The site on this target, a thioredoxin-like protein from Bacteroidota, posed a mixed chemical problem. Much of it consisted of loops, where aromatic side chains that favor burial lay among charged groups and backbone atoms that need polar partners. A binder had to accommodate both. All structures and binding outcomes described here were computational estimates, and none was measured.

Target sequence: MKFIFLLFISFLTPPAIWSGNFNETAKIAKSSNKLILINFSGSDWCGPCIRLKNEIFVTEVFEKFASENLLLVRADFPRQKKNKLPEAQVKLNETLAERYNNDGKFPFTLLVNSEGKILKTWDGLPKENAAQFVKQLEALSQKK

Starting binder: DRESLKNPLFVWRQYQRIAEWLEENGYEEEADELEDNVLELQSMEEIARFLISRTKSPEARRRLEEALEAYKRAENQEEFSRAMKRIFPV

Predicted starting complex, target first:
Amino acid sequence: MKFIFLLFISFLTPPAIWSGNFNETAKIAKSSNKLILINFSGSDWCGPCIRLKNEIFVTEVFEKFASENLLLVRADFPRQKKNKLPEAQVKLNETLAERYNNDGKFPFTLLVNSEGKILKTWDGLPKENAAQFVKQLEALSQKK
Amino acid sequence: DRESLKNPLFVWRQYQRIAEWLEENGYEEEADELEDNVLELQSMEEIARFLISRTKSPEARRRLEEALEAYKRAENQEEFSRAMKRIFPV
């Protein structure tokens, strides 16, 4: 019974935690020596953004890698009233877009270091599947 | 430049203004129809033409037609944003 219970727990990958606050995340990145993955999304109107979430970001291979090796920031720009974000969060998202997504592309994803230096960008839906995407992140994490 | 008017973040900002104006001025049907079609309406021209085709309000139609004409004339985001603030005050 205890052995079976432990095996069941070991198969559960907790969902990845996406922060809405880049500046606080960058402080954590400095102290933990981790890279930051930033994703700009239109979660309720952007078809390729919805595909990216479903095909990469919610997968077990991505969630396991991210939980151990990355900090995650999402800047979402929903259109629907039921998904409206607090004004403080909208301001954070727009400020981050002024810095990293001045062209206003969706989806747009970047890997940055703790100082905010861009290591790689993905414009639109990545060509890679989840496993290939994670392999890119692994390689870039070794170059820090 | 005019290509920047198609920028999805810029469109998102203009969408917020139109949606808020519709809600504040009692155009709940138009606001609901706009919200039901967010996946299909990706540009300011598409948004304006859609709402023009659906509204029964002469005032809303006039403002939306003015926005579409401003979209056709604007040379950049600043110029169009100024027109949108005048047409849809929120």
């Amino acid at each position: 019974m205890k052995f079976i219970f432990l095996l069941f727990i070991s198969f559960l990958t907790p969902p990845a935690i996406w922060s809405g606050n880049f500046n606080e995340t960058a402080k954590i990145a400095k102290s933990s020596n981790k890279l930051i993955l930033i994703n700009f999304s239109g979660s309720d109107w952007c078809g390729p953004c919805i595909r990216l979430k479903n095909e990469i970001f919610v997968t077990e291979v991505f969630e396991k890698f991210a939980s151990e090796n990355l900090l995650l920031v999402r800047a979402d720009f929903p259109r629907q009233k039921k998904n409206k974000l607090p004004e403080a969060q909208v301001k954070l998202n727009e400020t981050l877009a002024e810095r990293y997504n001045n062209d206003g592309k969706f989806p747009f994803t970047l890997l940055v270091n703790s100082e905010g230096k861009i290591l790689k960008t993905w414009d639109g839906l990545p060509k890679e599947n989840a496993a290939q995407f994670v392999k890119q992140l692994e390689a870039l994490s070794q170059k820090k | 430049d005019r290509e920047s008017l198609k920028n999805p973040l810029f469109v998102w900002r203009q969408y917020q203004r139109i949606a808020e104006w519709l809600e504040e001025n009692g155009y709940e049907e138009e606001a609901d129809e706009l919200e039901d079609n967010v996946l299909e309406l990706q540009s300011m021209e598409e948004i304006a033409r859609f709402l023009i085709s659906r509204t029964k309000s002469p005032e809303a139609r006039r403002r939306l037609e003015e926005a579409l004409e401003a979209y056709k004339r604007a040379e950049n985001q600043e110029e169009f944003s100024r027109a949108m603030k005048r047409i849809f005050p929120v």

In the starting model, the binder's second helix placed P8, L9 and W12 against a target patch formed by W45, F77 and F106, while binder R13 and E23 made salt bridges with target E94 and K81. The third helix and the following loop met target W45 and the R79–K81 segment. Each variant carried mutations in the binder and was compared with the baseline, the best design up to that point.

The combination of P8S, L39Q and L41F was predicted to impair binding. In the second helix, serine lost the proline's packing against target W45, and it replaced binder L9 as the backbone partner of target G104. Binder Q39 still touched W45, and F41 kept its backbone hydrogen bond to target R79, so no single cause stood out.

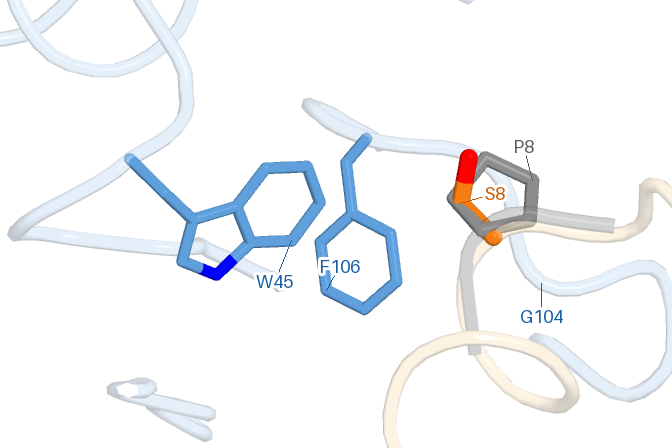
P8S near target W45, G104 and F106, with the old side chain gray, the new one orange and target residues blue. Only one of the repeated predictions is pictured each time, with dashes for its possible hydrogen bonds; the text goes by what most predictions agree on, which may be fewer bonds.

V38S with M44I was expected to help, and the pair became part of the baseline. In the third helix, serine gave up the valine's packing against target W45, R79 and Q80 but kept the backbone hydrogen bond to R79, while binder W12 gained contact with W45. A small polar side chain may have suited this partly polar pocket. Binder position 44 made no steady contact, although a contribution from it could not be excluded.

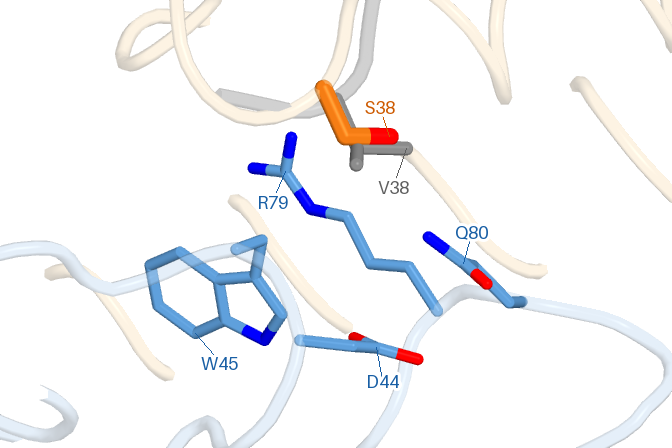
V38S beside target D44, W45, R79 and Q80.

E35S and Q42L left predicted binding about the same and were not kept. In the third helix, serine preserved the glutamate's hydrogen bond to the backbone of target K81. Leucine lost the glutamine's bond to the backbone of target W45, a loss perhaps offset by a new bond from binder Y15 to the backbone of target R79.

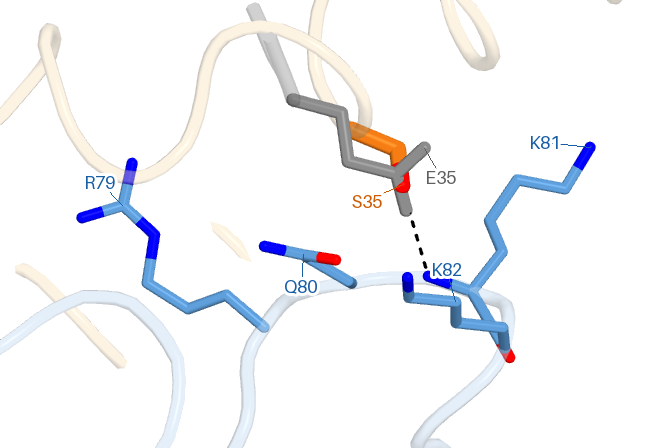
E35S beside target R79, Q80, K81 and K82.

R13K together with E35Y was predicted to diminish binding. Although still positively charged, lysine only grazed target E94, where the longer arginine had formed a salt bridge. Tyrosine lay against target Q80 and K81 without bonding to the K81 backbone. Either polar loss could have been responsible.

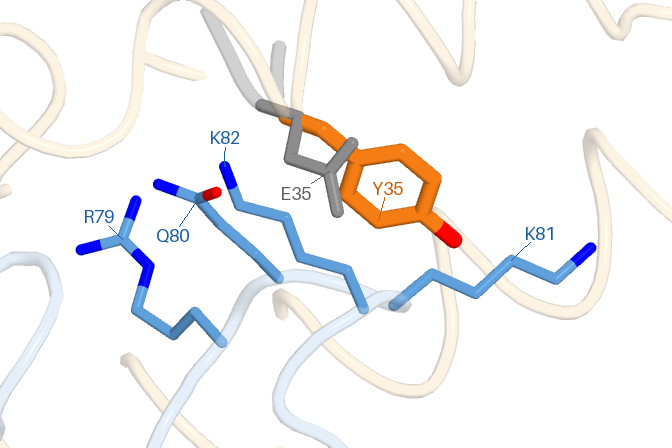
E35Y beside target R79, Q80, K81 and K82.

L9M and S38G were expected to hurt considerably. Methionine covered the same target residues as leucine (F77, G104 and F106), but its backbone bond to G104 disappeared, as did the salt bridge from binder R13. Glycine still bonded to target R79, though its flexibility may have loosened the third helix.

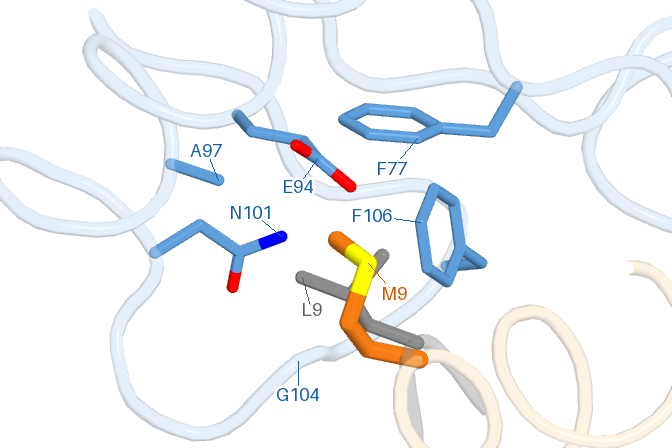
L9M among target F77, E94, A97, N101, G104 and F106.

Pairing L9M with Y15W was predicted to impair binding. Tryptophan retained the tyrosine's packing on target R79 and added a hydrogen bond to its backbone, but the bond to target G104 and the salt bridge to target E94 were again lost. This recurrence suggested that methionine shifted the second helix.

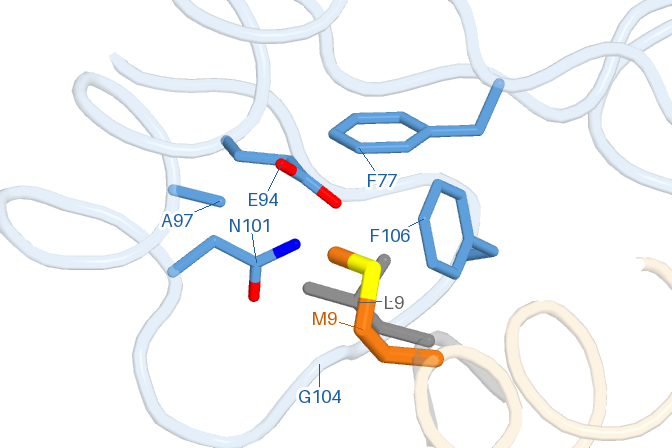
L9M with target F77, E94, A97, N101, G104 and F106.

Predicted binding declined with R13A and E28Q. Alanine could neither reach target E94 nor complement its charge, and binder position 28 made no steady contact before or after. The missing salt bridge was the likelier cause.

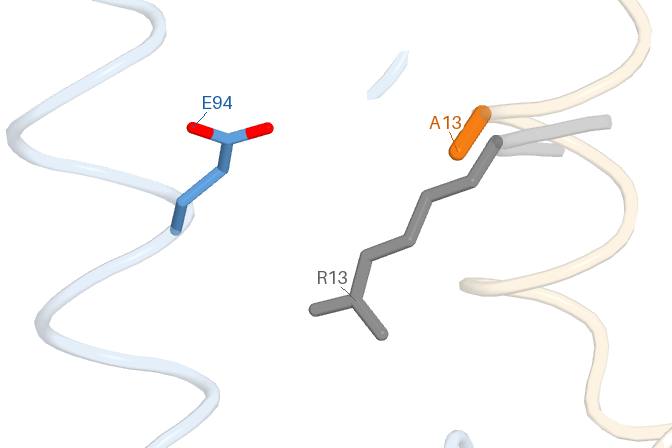
R13A opposite target E94.

P8A, E35I and L41A were together predicted to diminish binding sharply. Binder A8 touched target F106 but no longer W45, and binder L9 lost its contacts with target G104. Isoleucine packed against target Q80 and K81 but had no polar group to replace the glutamate's hydrogen bond. Binder A41 kept its backbone bond to target R79.

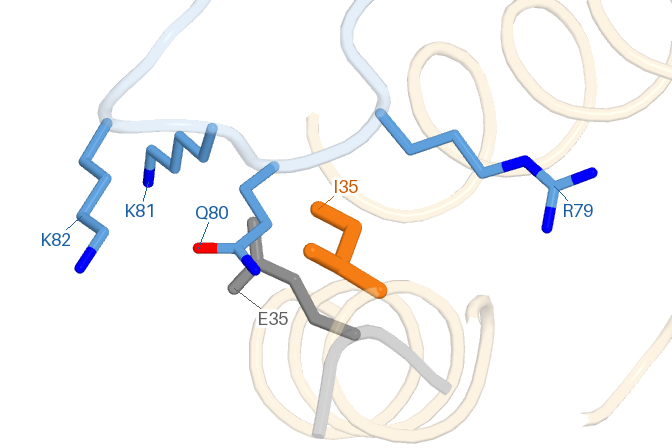
E35I beside target R79, Q80, K81 and K82.

A variant carrying P8K, V11I and S81R was predicted to boost binding and became the baseline. Lysine kept the proline's packing on target W45 and F106, plausibly through its long aliphatic stem, and took over the backbone bond to target G104 from binder L9. Binder N7 gained a bond to the backbone of target N102, and binder S38 replaced W12 against target W45. Binder I11, like valine, only brushed target R79, and binder R81 made no steady contact. The gain could not be assigned to one mutation.

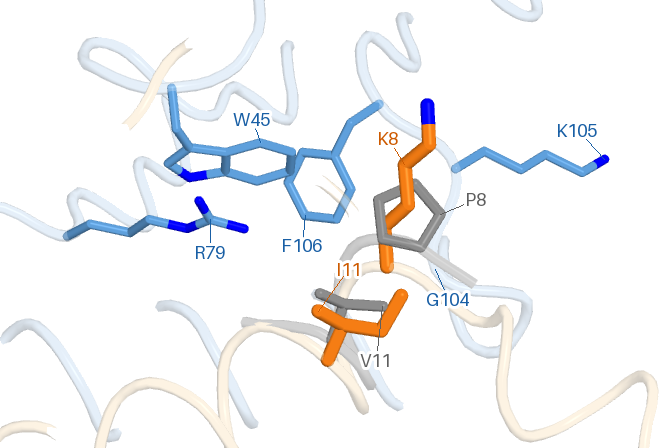
P8K and V11I near target W45, R79, G104, K105 and F106.

I11R, L39Y and L41F were expected to hurt severely, and the complex could not be modelled with confidence. Arginine might have been repelled by target R79, and the aromatic rings might have crowded the region around target W45 and R79 where the two leucines had sat, but both explanations were speculative.

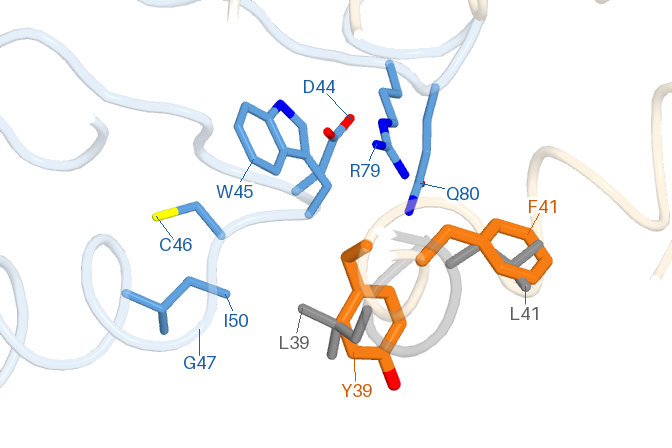
L39Y and L41F, overlaid on the earlier pose, with target D44, W45, C46, G47, I50, R79 and Q80.

For R13G with E35R, predicted binding fell steeply and no reliable arrangement emerged. Glycine removed the side chain that paired with target E94. Arginine reversed the charge beside target R79 and K81, a positive segment presumably better suited to glutamate.

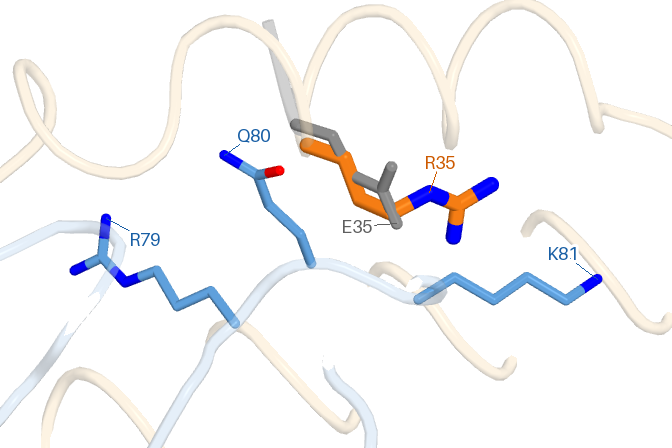
E35R, overlaid on the earlier pose, with target R79, Q80 and K81.

Combining L9M, R13A and E35M was predicted to impair binding greatly. Binder M9 added contact with target G104, and M35 still packed on target Q80 and K81, but the salt bridge to target E94 and the hydrogen bond to the K81 backbone were gone. Nonpolar contact apparently did not replace them.

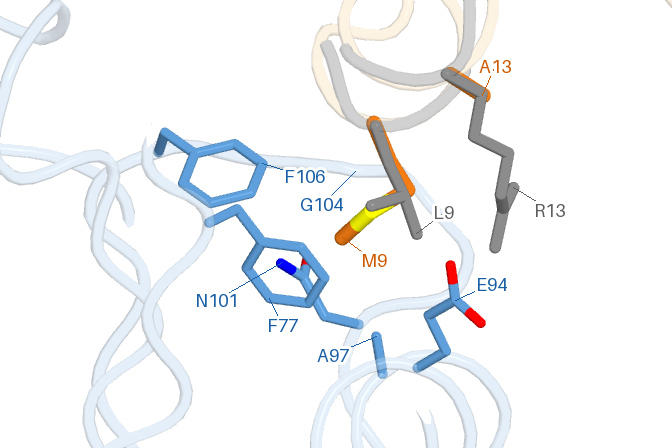
L9M and R13A with target F77, E94, A97, N101, G104 and F106.

N7K and L41I were also expected to hurt badly, leaving the binder's placement uncertain. Asparagine, in the loop before the second helix, had bonded to the backbones of target N102 and D103, a short-range fit that lysine was unlikely to reproduce. Beta-branched isoleucine may also have disturbed the binder loop whose backbone met target R79.

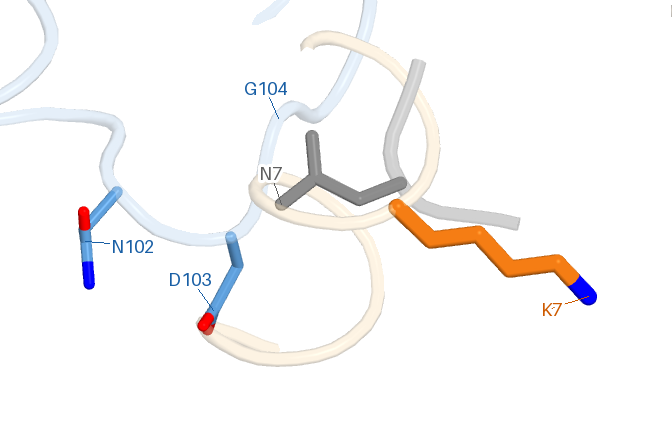
N7K, overlaid on the earlier pose, with target N102, D103 and G104.

Y15Q and A31L were predicted to improve binding, and both were carried forward. Glutamine packed against target R79 as tyrosine had, while new hydrogen bonds joined binder Q16 to the R79 backbone and binder E35 to target Q80. The slimmer side chain may have let this loop settle closer. Binder L31 made no steady target contact but could have acted through the binder's own packing.

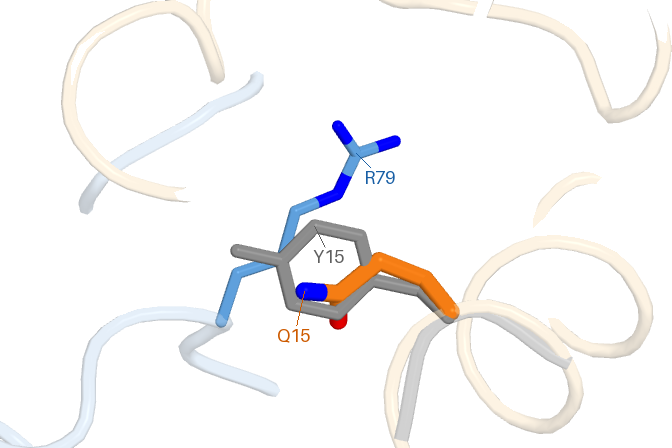
Y15Q against target R79.

K8G with E23Y made little difference to predicted binding, so the baseline stood. Glycine lost the packing on target W45 and F106 but kept the backbone bond to G104. Tyrosine touched target K81 without the glutamate's salt bridge. New contacts from binder L9 to target A97 and G104 may have compensated.

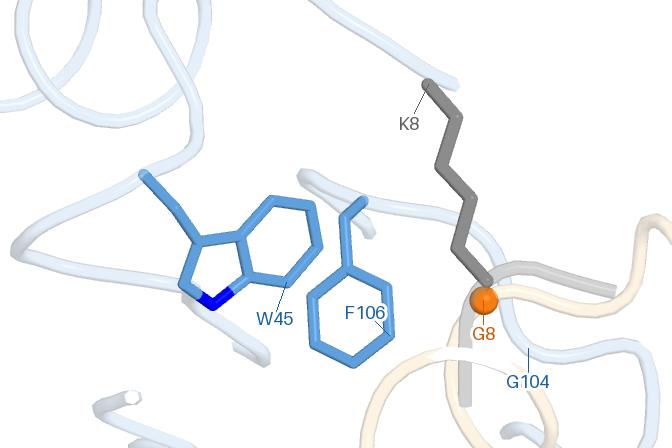
K8G near target W45, G104 and F106.

W12E and L41M were predicted to diminish binding drastically, with no dependable model of the complex. Tryptophan had packed on target F77 and bonded to the backbones of F77 and P78. Glutamate lacked both the ring and its hydrogen-bond donor, and brought a negative charge near target E94. The effect of methionine in place of the loop leucine could not be separated.

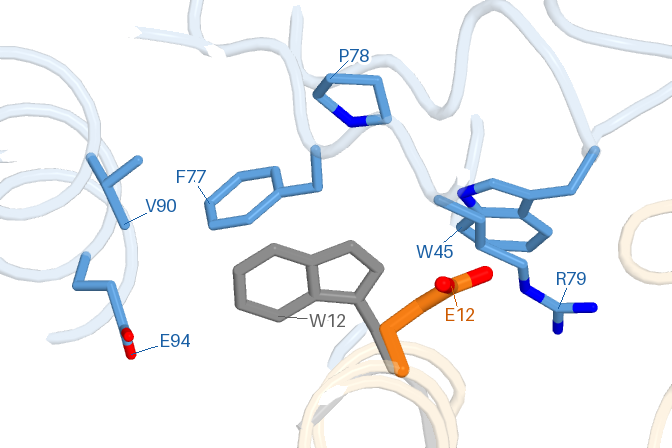
W12E, overlaid on the earlier pose, with target W45, F77, P78, R79, V90 and E94.

The best design overall carried P8K, V11I, Y15Q, A31L, V38S, M44I and S81R. It was predicted to bind far better than the starting binder, and its interface was modelled with confidence.

Final binder: DRESLKNKLFIWRQQQRIAEWLEENGYEEELDELEDNSLELQSIEEIARFLISRTKSPEARRRLEEALEAYKRAENQEEFRRAMKRIFPV

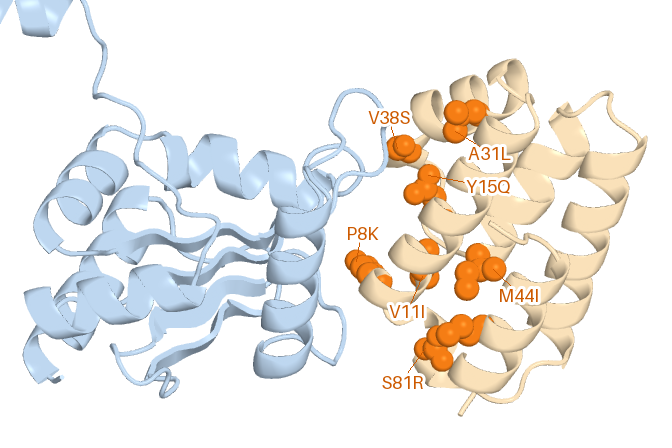
The final complex, with the target pale blue, the binder pale orange and side chains that differ from the start as orange spheres.

Because mutations always came in groups, the preferences at individual positions remained inferences. The predictions favored a nonpolar center, with binder L9 and W12 on target F77 and F106 and binder L39 on target W45, surrounded by well-placed polar groups. These included arginine at binder position 13 for target E94, asparagine at 7 for the N102–D103 backbone, and a hydrogen-bonding side chain at 35, glutamate or possibly serine, for the K81 backbone. Modest polar side chains, binder Q15 and S38, suited the surroundings of target R79. Lysine at binder position 8 accompanied a gain, although its packing, like the salt bridge from binder E23, appeared dispensable when other contacts formed.

The predictions disfavored methionine at binder position 9, acidic replacement of W12, loss of R13, glycine at 38, and bulky nonpolar or positive residues at 35. Every variant that replaced binder L41 also fared worse, although its backbone contact did not explain why. Overall, the predictions favored covering the target's aromatic patch while preserving the salt bridge to E94 and the hydrogen bonds to its loop backbones.